# Study Questions on a Minibinder for a DUF4272 Domain-Containing Protein

The target is a DUF4272 domain-containing protein from Candidatus Lokiarchaeota archaeon, and the binder is a 63-residue minibinder.

Target sequence: MKKIPKKNELRFNIRNPQEVARRVKTLIGVFQSATGRKKEEVIKIFKDKGLWSEVSENEKNFLLSPEEDSRFIALQLGWRAEAVYILLWALNYFNFSELPKDETNLDKIKELLKADDFYSKIDSDNVQLRDPEEIRDMFERVYKINWELRDAQINDKELPAGYHPSIIYEWHYALEWVIKENEEWDYIAVDT

Starting binder sequence, the first reference: MSEFEIYLISLQEEQEELKKQYHEAKKNGASEAIVQSLLKQLDDTITQVDKVEYHLKVQKANS

Modelled complex:
Amino acid sequence: MKKIPKKNELRFNIRNPQEVARRVKTLIGVFQSATGRKKEEVIKIFKDKGLWSEVSENEKNFLLSPEEDSRFIALQLGWRAEAVYILLWALNYFNFSELPKDETNLDKIKELLKADDFYSKIDSDNVQLRDPEEIRDMFERVYKINWELRDAQINDKELPAGYHPSIIYEWHYALEWVIKENEEWDYIAVDT
Amino acid sequence: MSEFEIYLISLQEEQEELKKQYHEAKKNGASEAIVQSLLKQLDDTITQVDKVEYHLKVQKANS
């Protein structure tokens, strides 16, 4: 009988809060471009505000592509709103303990996700990360559930009830990036 | 059939092929490197299927 993989053997190197805040700003701009804002407007903001170097290679490729060539990728990147949500939790913008069993209530960040000036809504100079132990605990919970969902999907088993696989995936991805200080956003991989 | 529905079909075919390759690799005692490469490809493909399926579900509910 297979055991759930031990995540305790992974390096746990938490990123600094300013880096996380800049990632949130870039993800909001990418999300806006994926959901209808003109790519040229988002690119200009990134360049004017010194964020362009924080945009990942894959995100740059998306932003520089014509709309007609990137609509499937835009669908995928529209889910980054869920990554923004859990990263803001890691930056102490929210307090909650529930796992994402339904679509995350984005009302708490709706103004931020739609703001023309999304770069100014997060003060990168005055952010602090949540207690590292809380981040570790959330990551371990999300990792376990993602593993169970994938095991069920690959082996044609009944999915564990009450979880939204796409939200769990986005939370897992973002939290893995937070705890792996030296990994690039585009190359985050699950260690199992 | 819409372009997203066609896209979903191609992703589902890829998912089923990768599942077959994964199960055959496990059955035949393939190296851990091969198994992990297939798992990564499955994780990526399953994620894409999940998101397109959700997109189409919401689109139908709103039409």

The structures and the effects on binding described here all come from computer models; nothing has been tested in the laboratory.

## E3M with L42I

What happens when the first candidate makes two changes to the reference, E3M in helix 1 and L42I in helix 2?

The pair is strongly disfavored by the calculation, so the reference stays as it is. In the reference, E3 forms a salt bridge with the target's R71 and lies against R71 and F72, while L42 rests on the target's I154. With both changes made, the model finds no placement it can trust for either new side chain. Methionine carries no charge to pair with R71, which may contribute, but this candidate cannot divide the loss between its two changes.

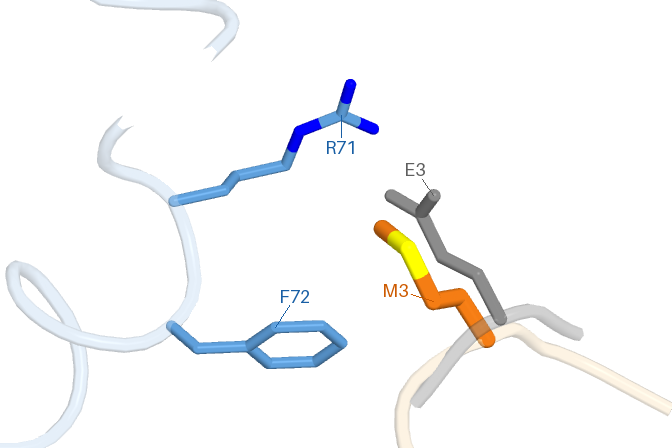
Close-up of E3M, with the old side chain in gray, the new one in orange and the target's R71 and F72 in blue. Throughout, dashed lines are the polar contacts of just the one model drawn; some don't hold up in repeat predictions, and the text doesn't count them.

## K19R with D50E

Both of these changes keep the charge of the side chain: K19R in helix 1 and D50E in helix 2. Does the complex accept them together?

It is predicted to bind less well, and the reference is kept. K19 touches the target's I154 and pairs with D156; R19 keeps the salt bridge but loses the contact with I154. D50 has a salt bridge with the target's R150 and a hydrogen bond to Q153; E50 keeps only the hydrogen bond and now touches P165. The lost charge pair with R150 is a plausible cause, though the two changes are not separated here.

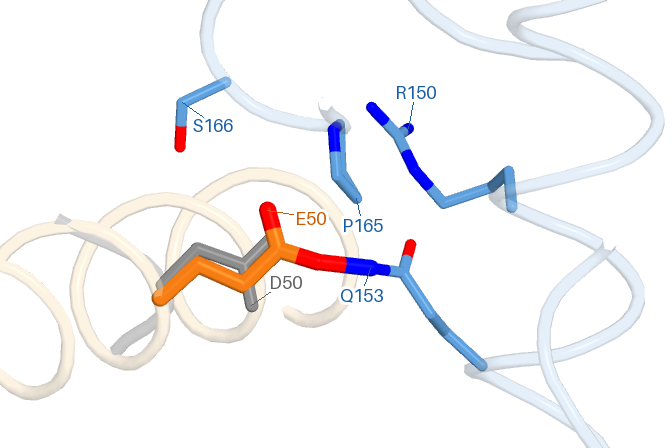
Close-up of D50E with the target's R150, Q153, P165 and S166.

## Y54A

Late in helix 2, Y54 is a large aromatic residue. What does trimming it to alanine do?

The change is predicted to strengthen binding, and Y54A is carried into the new reference. Y54 had lain against the target's W79 and E103, with a hydrogen bond to E103. A54 keeps only the contact with W79. Nearby, the binder's K51 moves off the target's S166 and onto Y169, and comes close to R80, which has the same charge. On paper more is lost than gained, so the contacts do not explain the improvement; perhaps the bulk of tyrosine was a burden here.

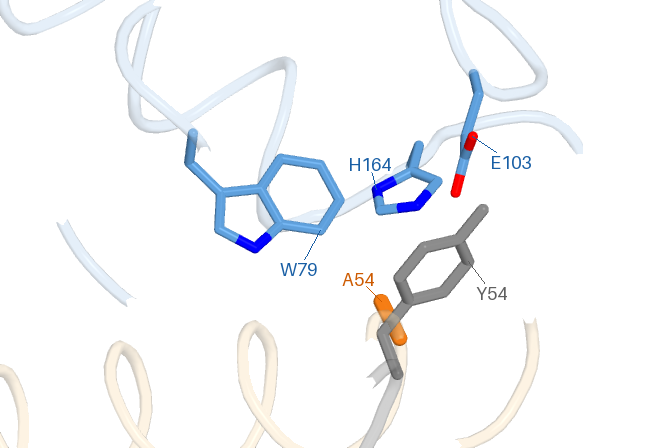
Close-up of Y54A with the target's W79, E103 and H164.

## L42I

Leucine and isoleucine are equally large and equally greasy. Does L42I, now made alone, matter?

It matters a great deal: the change is expected to hurt binding badly, and the reference keeps L42. Yet I42 still rests on the target's I154, just as L42 does. Elsewhere, the binder's K19 gains a hydrogen bond to the backbone of Q153, and F4 loses its contact with R71. These shifts are too small to account for so large a loss. Since size and polarity match, the different branching of the side chain is the likeliest suspect.

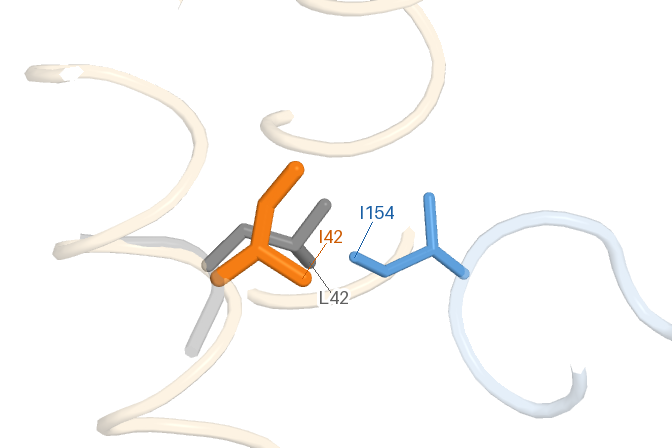
Close-up of L42I with the target's I154.

## H55L

Near the end of helix 2, would a greasy leucine serve better than H55?

The calculation sees almost no difference, so H55 stays in the reference. Both side chains lie against the target's L75, and with L55 in place the binder's Y7 reaches L75 as well. Leucine is a natural partner for another leucine, but histidine apparently covers this spot about equally well.

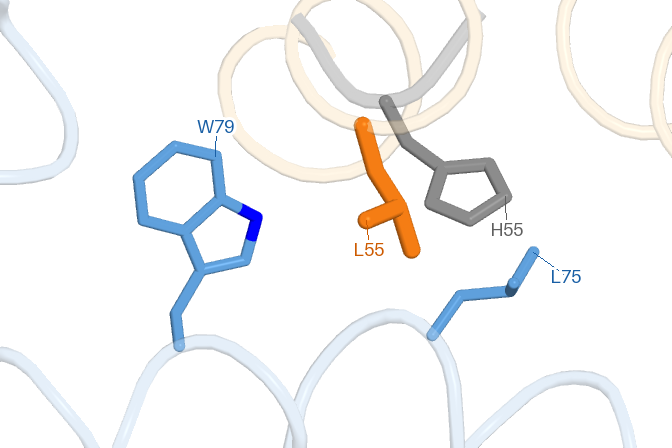
Close-up of H55L with the target's L75 and W79.

## K51L

K51 is a long, positively charged side chain in helix 2. Can a purely greasy one, K51L, replace it?

The change is predicted to weaken binding, and K51 is retained. In the reference, K51 lies along the target's Q76, W79 and Y169 and forms a salt bridge with E170, despite sitting near the like-charged R80. L51 keeps Q76 and W79 but loses Y169 and the salt bridge. The binder's F4 also loses R71, and Q48 loses Q76. Leucine has no charge to offer E170, which probably explains part of the cost.

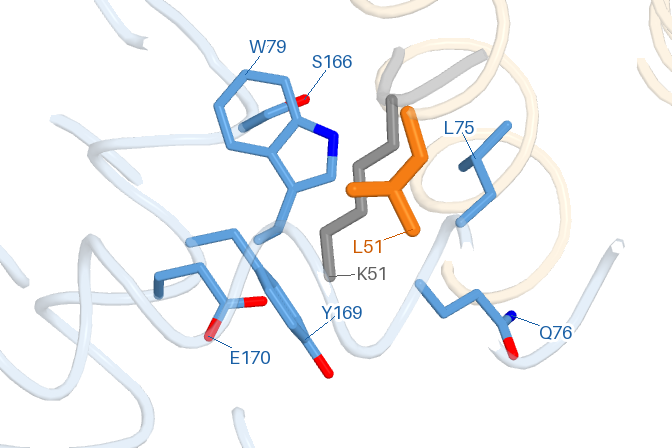
Close-up of K51L with the target's L75, Q76, W79, S166, Y169 and E170.

## I46F

What if I46, in the middle of helix 2, becomes the larger, aromatic phenylalanine?

This candidate is disfavored by the calculation, and I46 stays. I46 touches the target's R150, Q153 and I154. F46 keeps Q153 but trades the other two for L159 and P165. Around it, the binder's T47 loses its hydrogen bond to R150 and D50 loses its own to Q153, while K51 is no longer close to R80. There are gains too: E3 reaches F72, K19 bonds to the backbone of Q153, and D43 touches Y169. The larger ring may be disturbing its neighbors' polar contacts.

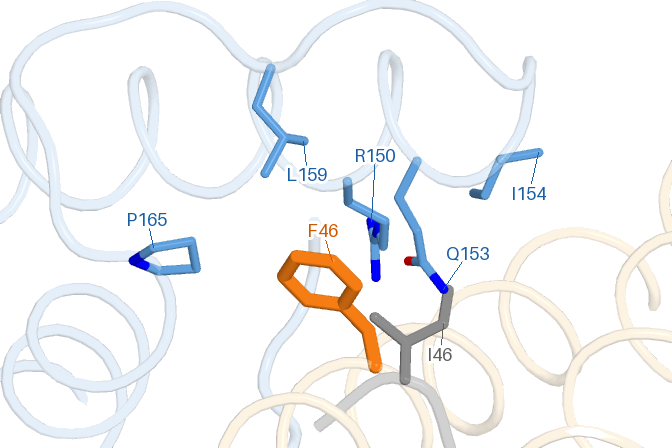
Close-up of I46F with the target's R150, Q153, I154, L159 and P165.

## Y22D with K51E

Two changes now bring in negative charge: Y22D in helix 1 and K51E in helix 2. How does the complex respond?

Together they are predicted to destabilize it severely, and the reference is unchanged. Y22 rests on the target's I154, and K51 has its salt bridge with E170 along with contacts to Q76, W79 and Y169. For D22 and E51 alike, the model settles on no reliable position. A glutamate at 51 would face E170 with the same charge, a likely source of repulsion, but the share owed to each change is unknown.

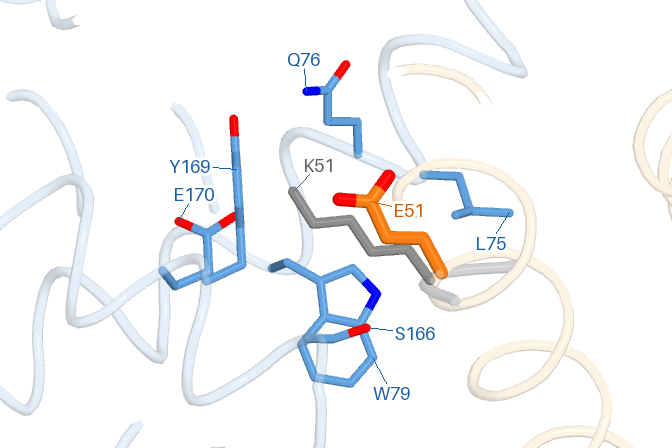
Close-up of K51E with the target's L75, Q76, W79, S166, Y169 and E170.

## E3S

How much does the charge at position 3 count for? E3S removes it and shortens the side chain.

Predicted binding hardly moves, and E3 is kept. E3 had a salt bridge with the target's R71 and lay against it; S3 only grazes R71 and F72. The modelled salt bridge therefore seems to add little overall at this place.

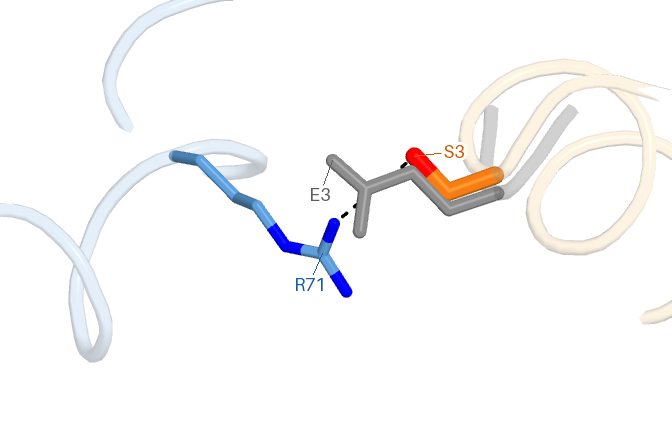
Close-up of E3S with the target's R71.

## D50E

Here D50E is made by itself. Is a slightly longer acid welcome?

It is expected to hurt, so D50 remains. In the current reference, D50 has a hydrogen bond to the target's Q153 and touches P165. E50 keeps both and adds a hydrogen bond to S166. Other binder residues gain as well: E3 touches F72, D43 touches Y169, and D44 forms a hydrogen bond to Y169. Against that, K51 loses Y169 and its closeness to R80, and A54 loses W79. The tally gives no clear reason for the loss, though the extra length may be upsetting the neighbors.

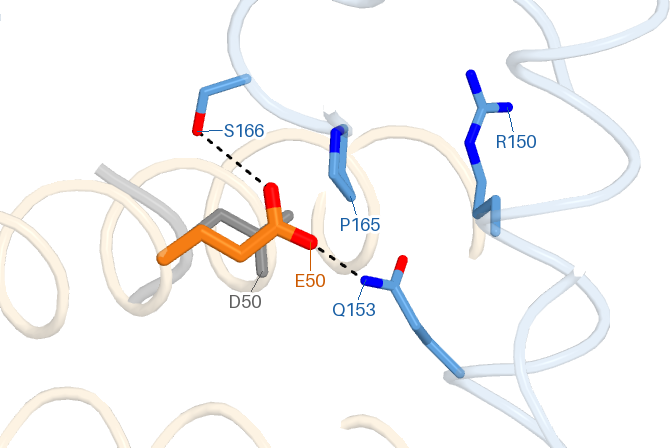
Close-up of D50E, made alone, with the target's R150, Q153, P165 and S166.

## K19R with L39I

What follows from pairing K19R in helix 1 with L39I in helix 2?

The pair is predicted to weaken binding greatly, and neither change is carried forward. K19's contact with the target's I154 and its salt bridge with D156 both disappear; R19 has a hydrogen bond to the backbone of Q153 instead. L39 makes only slight contact with I154, and I39 makes slight contact with I154 and K2. The binder's F4 also loses R71. Losing the charge pair with D156 could contribute, but the two changes remain entangled.

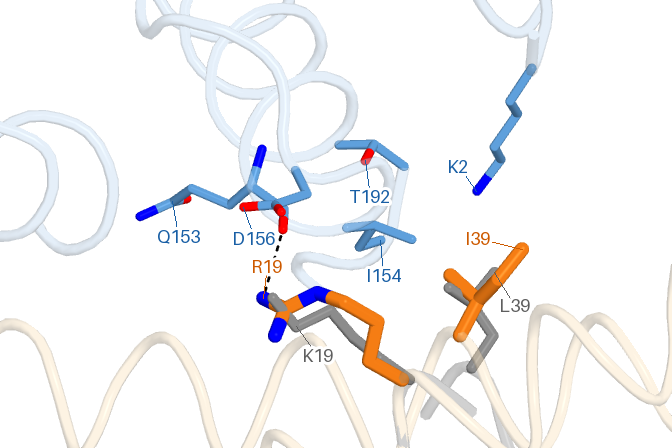
Close-up of K19R and L39I with the target's K2, Q153, I154, D156 and T192.

## D50N

Back at position 50, D50N keeps the size of the side chain but removes its charge. Does that help or hurt?

It is predicted to strengthen binding, and N50 joins Y54A in the new reference. N50 keeps the hydrogen bond to the target's Q153, while the contact with P165 goes. A neutral side chain that can still form this bond seems to suit the spot better than a charged one.

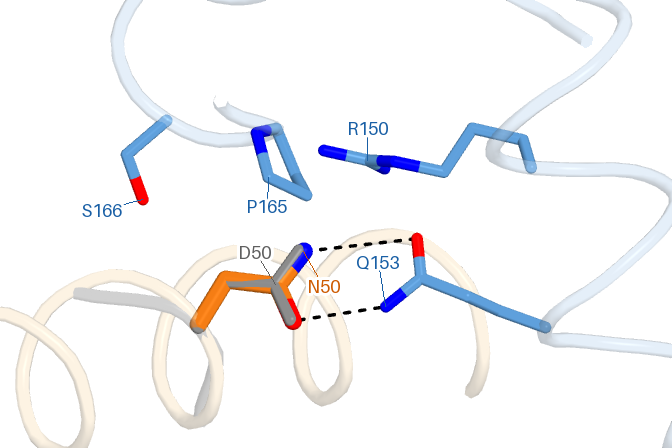
Close-up of D50N with the target's R150, Q153, P165 and S166.

## F4Y with Y7H

Can two aromatic residues in helix 1 be exchanged for more polar aromatic ones, F4Y and Y7H?

The calculation rates this candidate level with the reference, which is kept. Y4 touches the target's R71, F72 and L75, exactly as F4 does, and H7 rests on F72 as Y7 did. Both positions keep an aromatic ring, which fits the lack of change, although two small opposing effects could also cancel.

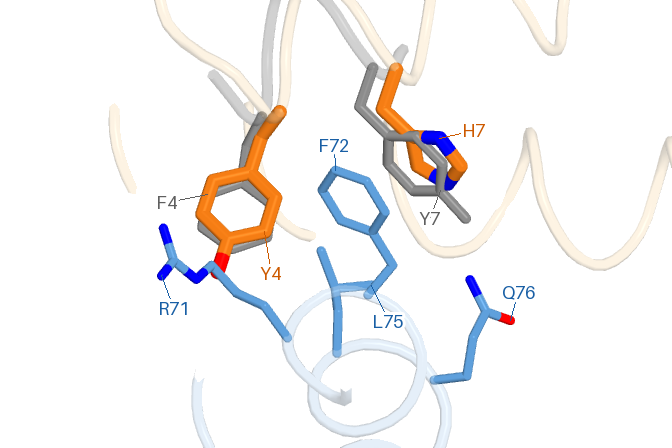
Close-up of F4Y and Y7H with the target's R71, F72, L75 and Q76.

## Y7H with D43N

Y7H returns, this time beside D43N in helix 2. What does this combination do?

It is favored by the calculation, and both changes enter the new reference. H7 still rests on the target's F72. D43 had a salt bridge with R150; N43 gives that up for side-chain hydrogen bonds to R150 and T192, and the backbone hydrogen bond from position 43 to R150 remains. The wider bonding of the neutral asparagine may be what helps, but D43N was not tried without Y7H.

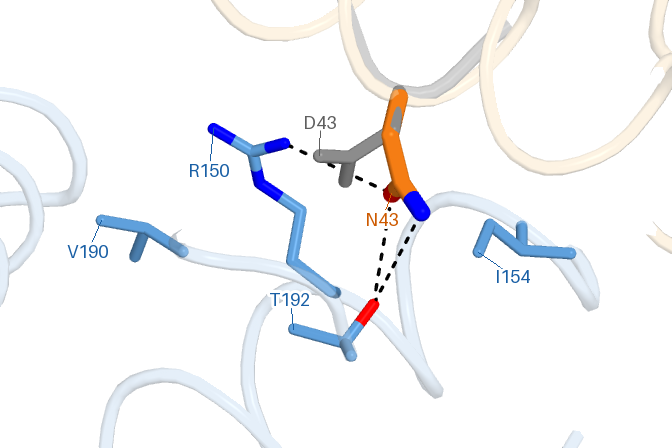
Close-up of D43N with the target's R150, I154, V190 and T192.

## F4M

Does position 4 need a ring at all, or will the flexible, greasy methionine of F4M do?

Predicted binding stays about level, and F4 is kept. M4 still covers the target's F72 and L75 but leaves R71. The binder's E3 now touches F72, and the backbone of K51 gains a hydrogen bond to S166. Greasy character appears to be enough to hold this patch.

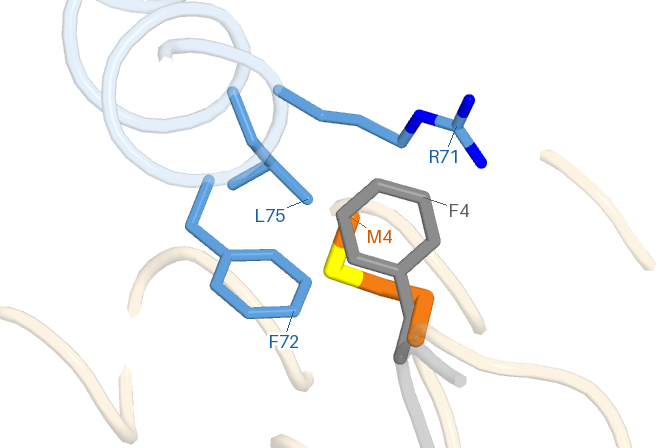
Close-up of F4M with the target's R71, F72 and L75.

## E3D

E3D keeps the negative charge on a shorter side chain. Is the difference felt?

Barely, if at all: the complex is predicted to be neither stabilized nor destabilized, and E3 stays. D3 keeps the salt bridge with the target's R71 but no longer lies against it, and the backbone of K51 gains a hydrogen bond to S166. The charge is the same, so a similar result is unsurprising.

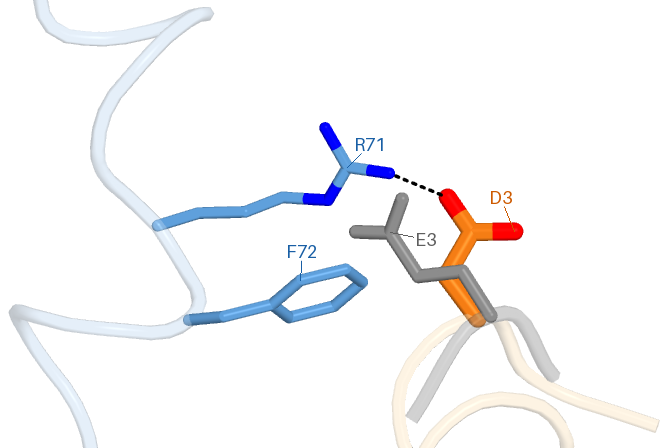
Close-up of E3D with the target's R71 and F72.

## E32D

E32 is in helix 2, and E32D shortens it without altering its charge. What should one expect?

The calculation finds no meaningful change, and E32 remains. Neither side chain holds a steady contact with the target, so there is little here to gain or lose. The side-chain hydrogen bond from the binder's N43 to R150 does drop out, at no visible cost.

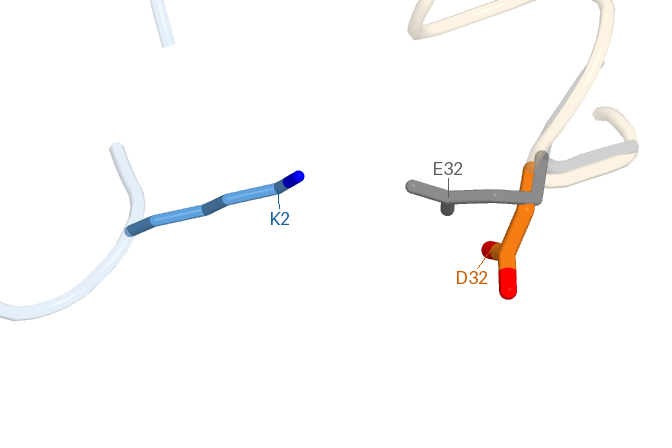
Close-up of E32D with the target's K2.

## The Overall Best Design

The last reference is the best design overall. It differs from the start by Y7H, D43N, D50N and Y54A, and is predicted to bind far better.

Final binder sequence: MSEFEIHLISLQEEQEELKKQYHEAKKNGASEAIVQSLLKQLNDTITQVNKVEAHLKVQKANS

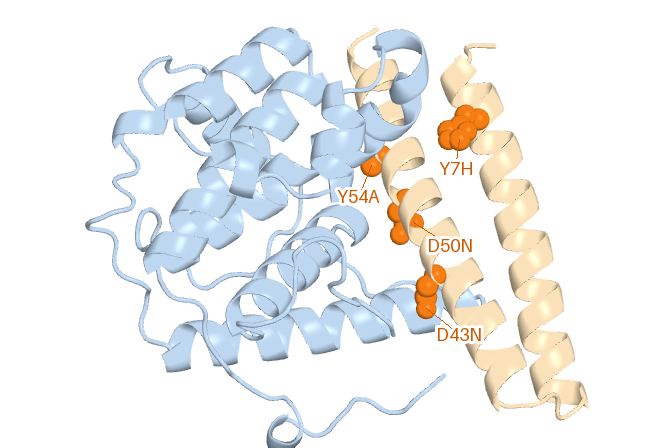
The whole final complex, with the target in pale blue, the binder in pale orange and the side chains that differ from the start as orange spheres.

## What This Target Wants from a Binder

The predictions favor a binder whose two helices both meet the target, with greasy contacts supported by a few well-placed polar ones.

The target's I154 is met by L42, Y22, K19 and H23. Position 42 calls for leucine: even isoleucine, made alone, is strongly disfavored. K19 also pairs with D156, and arginine there appears only in losing pairs, so lysine is the safer choice, though not a proven need. Y22 was replaced only alongside K51, which leaves its own weight open.

Around F72 and L75, the predictions are more tolerant. Position 4 accepts phenylalanine or methionine, and tyrosine when paired with Y7H. Position 55 accepts histidine or leucine. At position 3, the salt bridge with R71 seems dispensable, since serine does about as well as glutamate or aspartate.

Position 51 wants a long, positive side chain that can lie along W79 and pair with E170. Leucine weakens predicted binding, and glutamate fails in company with Y22D.

Near R150 and Q153, neutral polar residues do well. Asparagine at 50 is favored over aspartate, and the longer glutamate is disfavored. Asparagine at 43 belongs to a favored pair, so its credit is shared with Y7H. At position 46, isoleucine is preferred to the bulkier phenylalanine.

Beside W79, position 54 favors small alanine over tyrosine, even at the price of a hydrogen bond. The wider caution is that counting contacts can mislead: Y54A loses several and is predicted to help, while L42I keeps its main one and is predicted to hurt badly.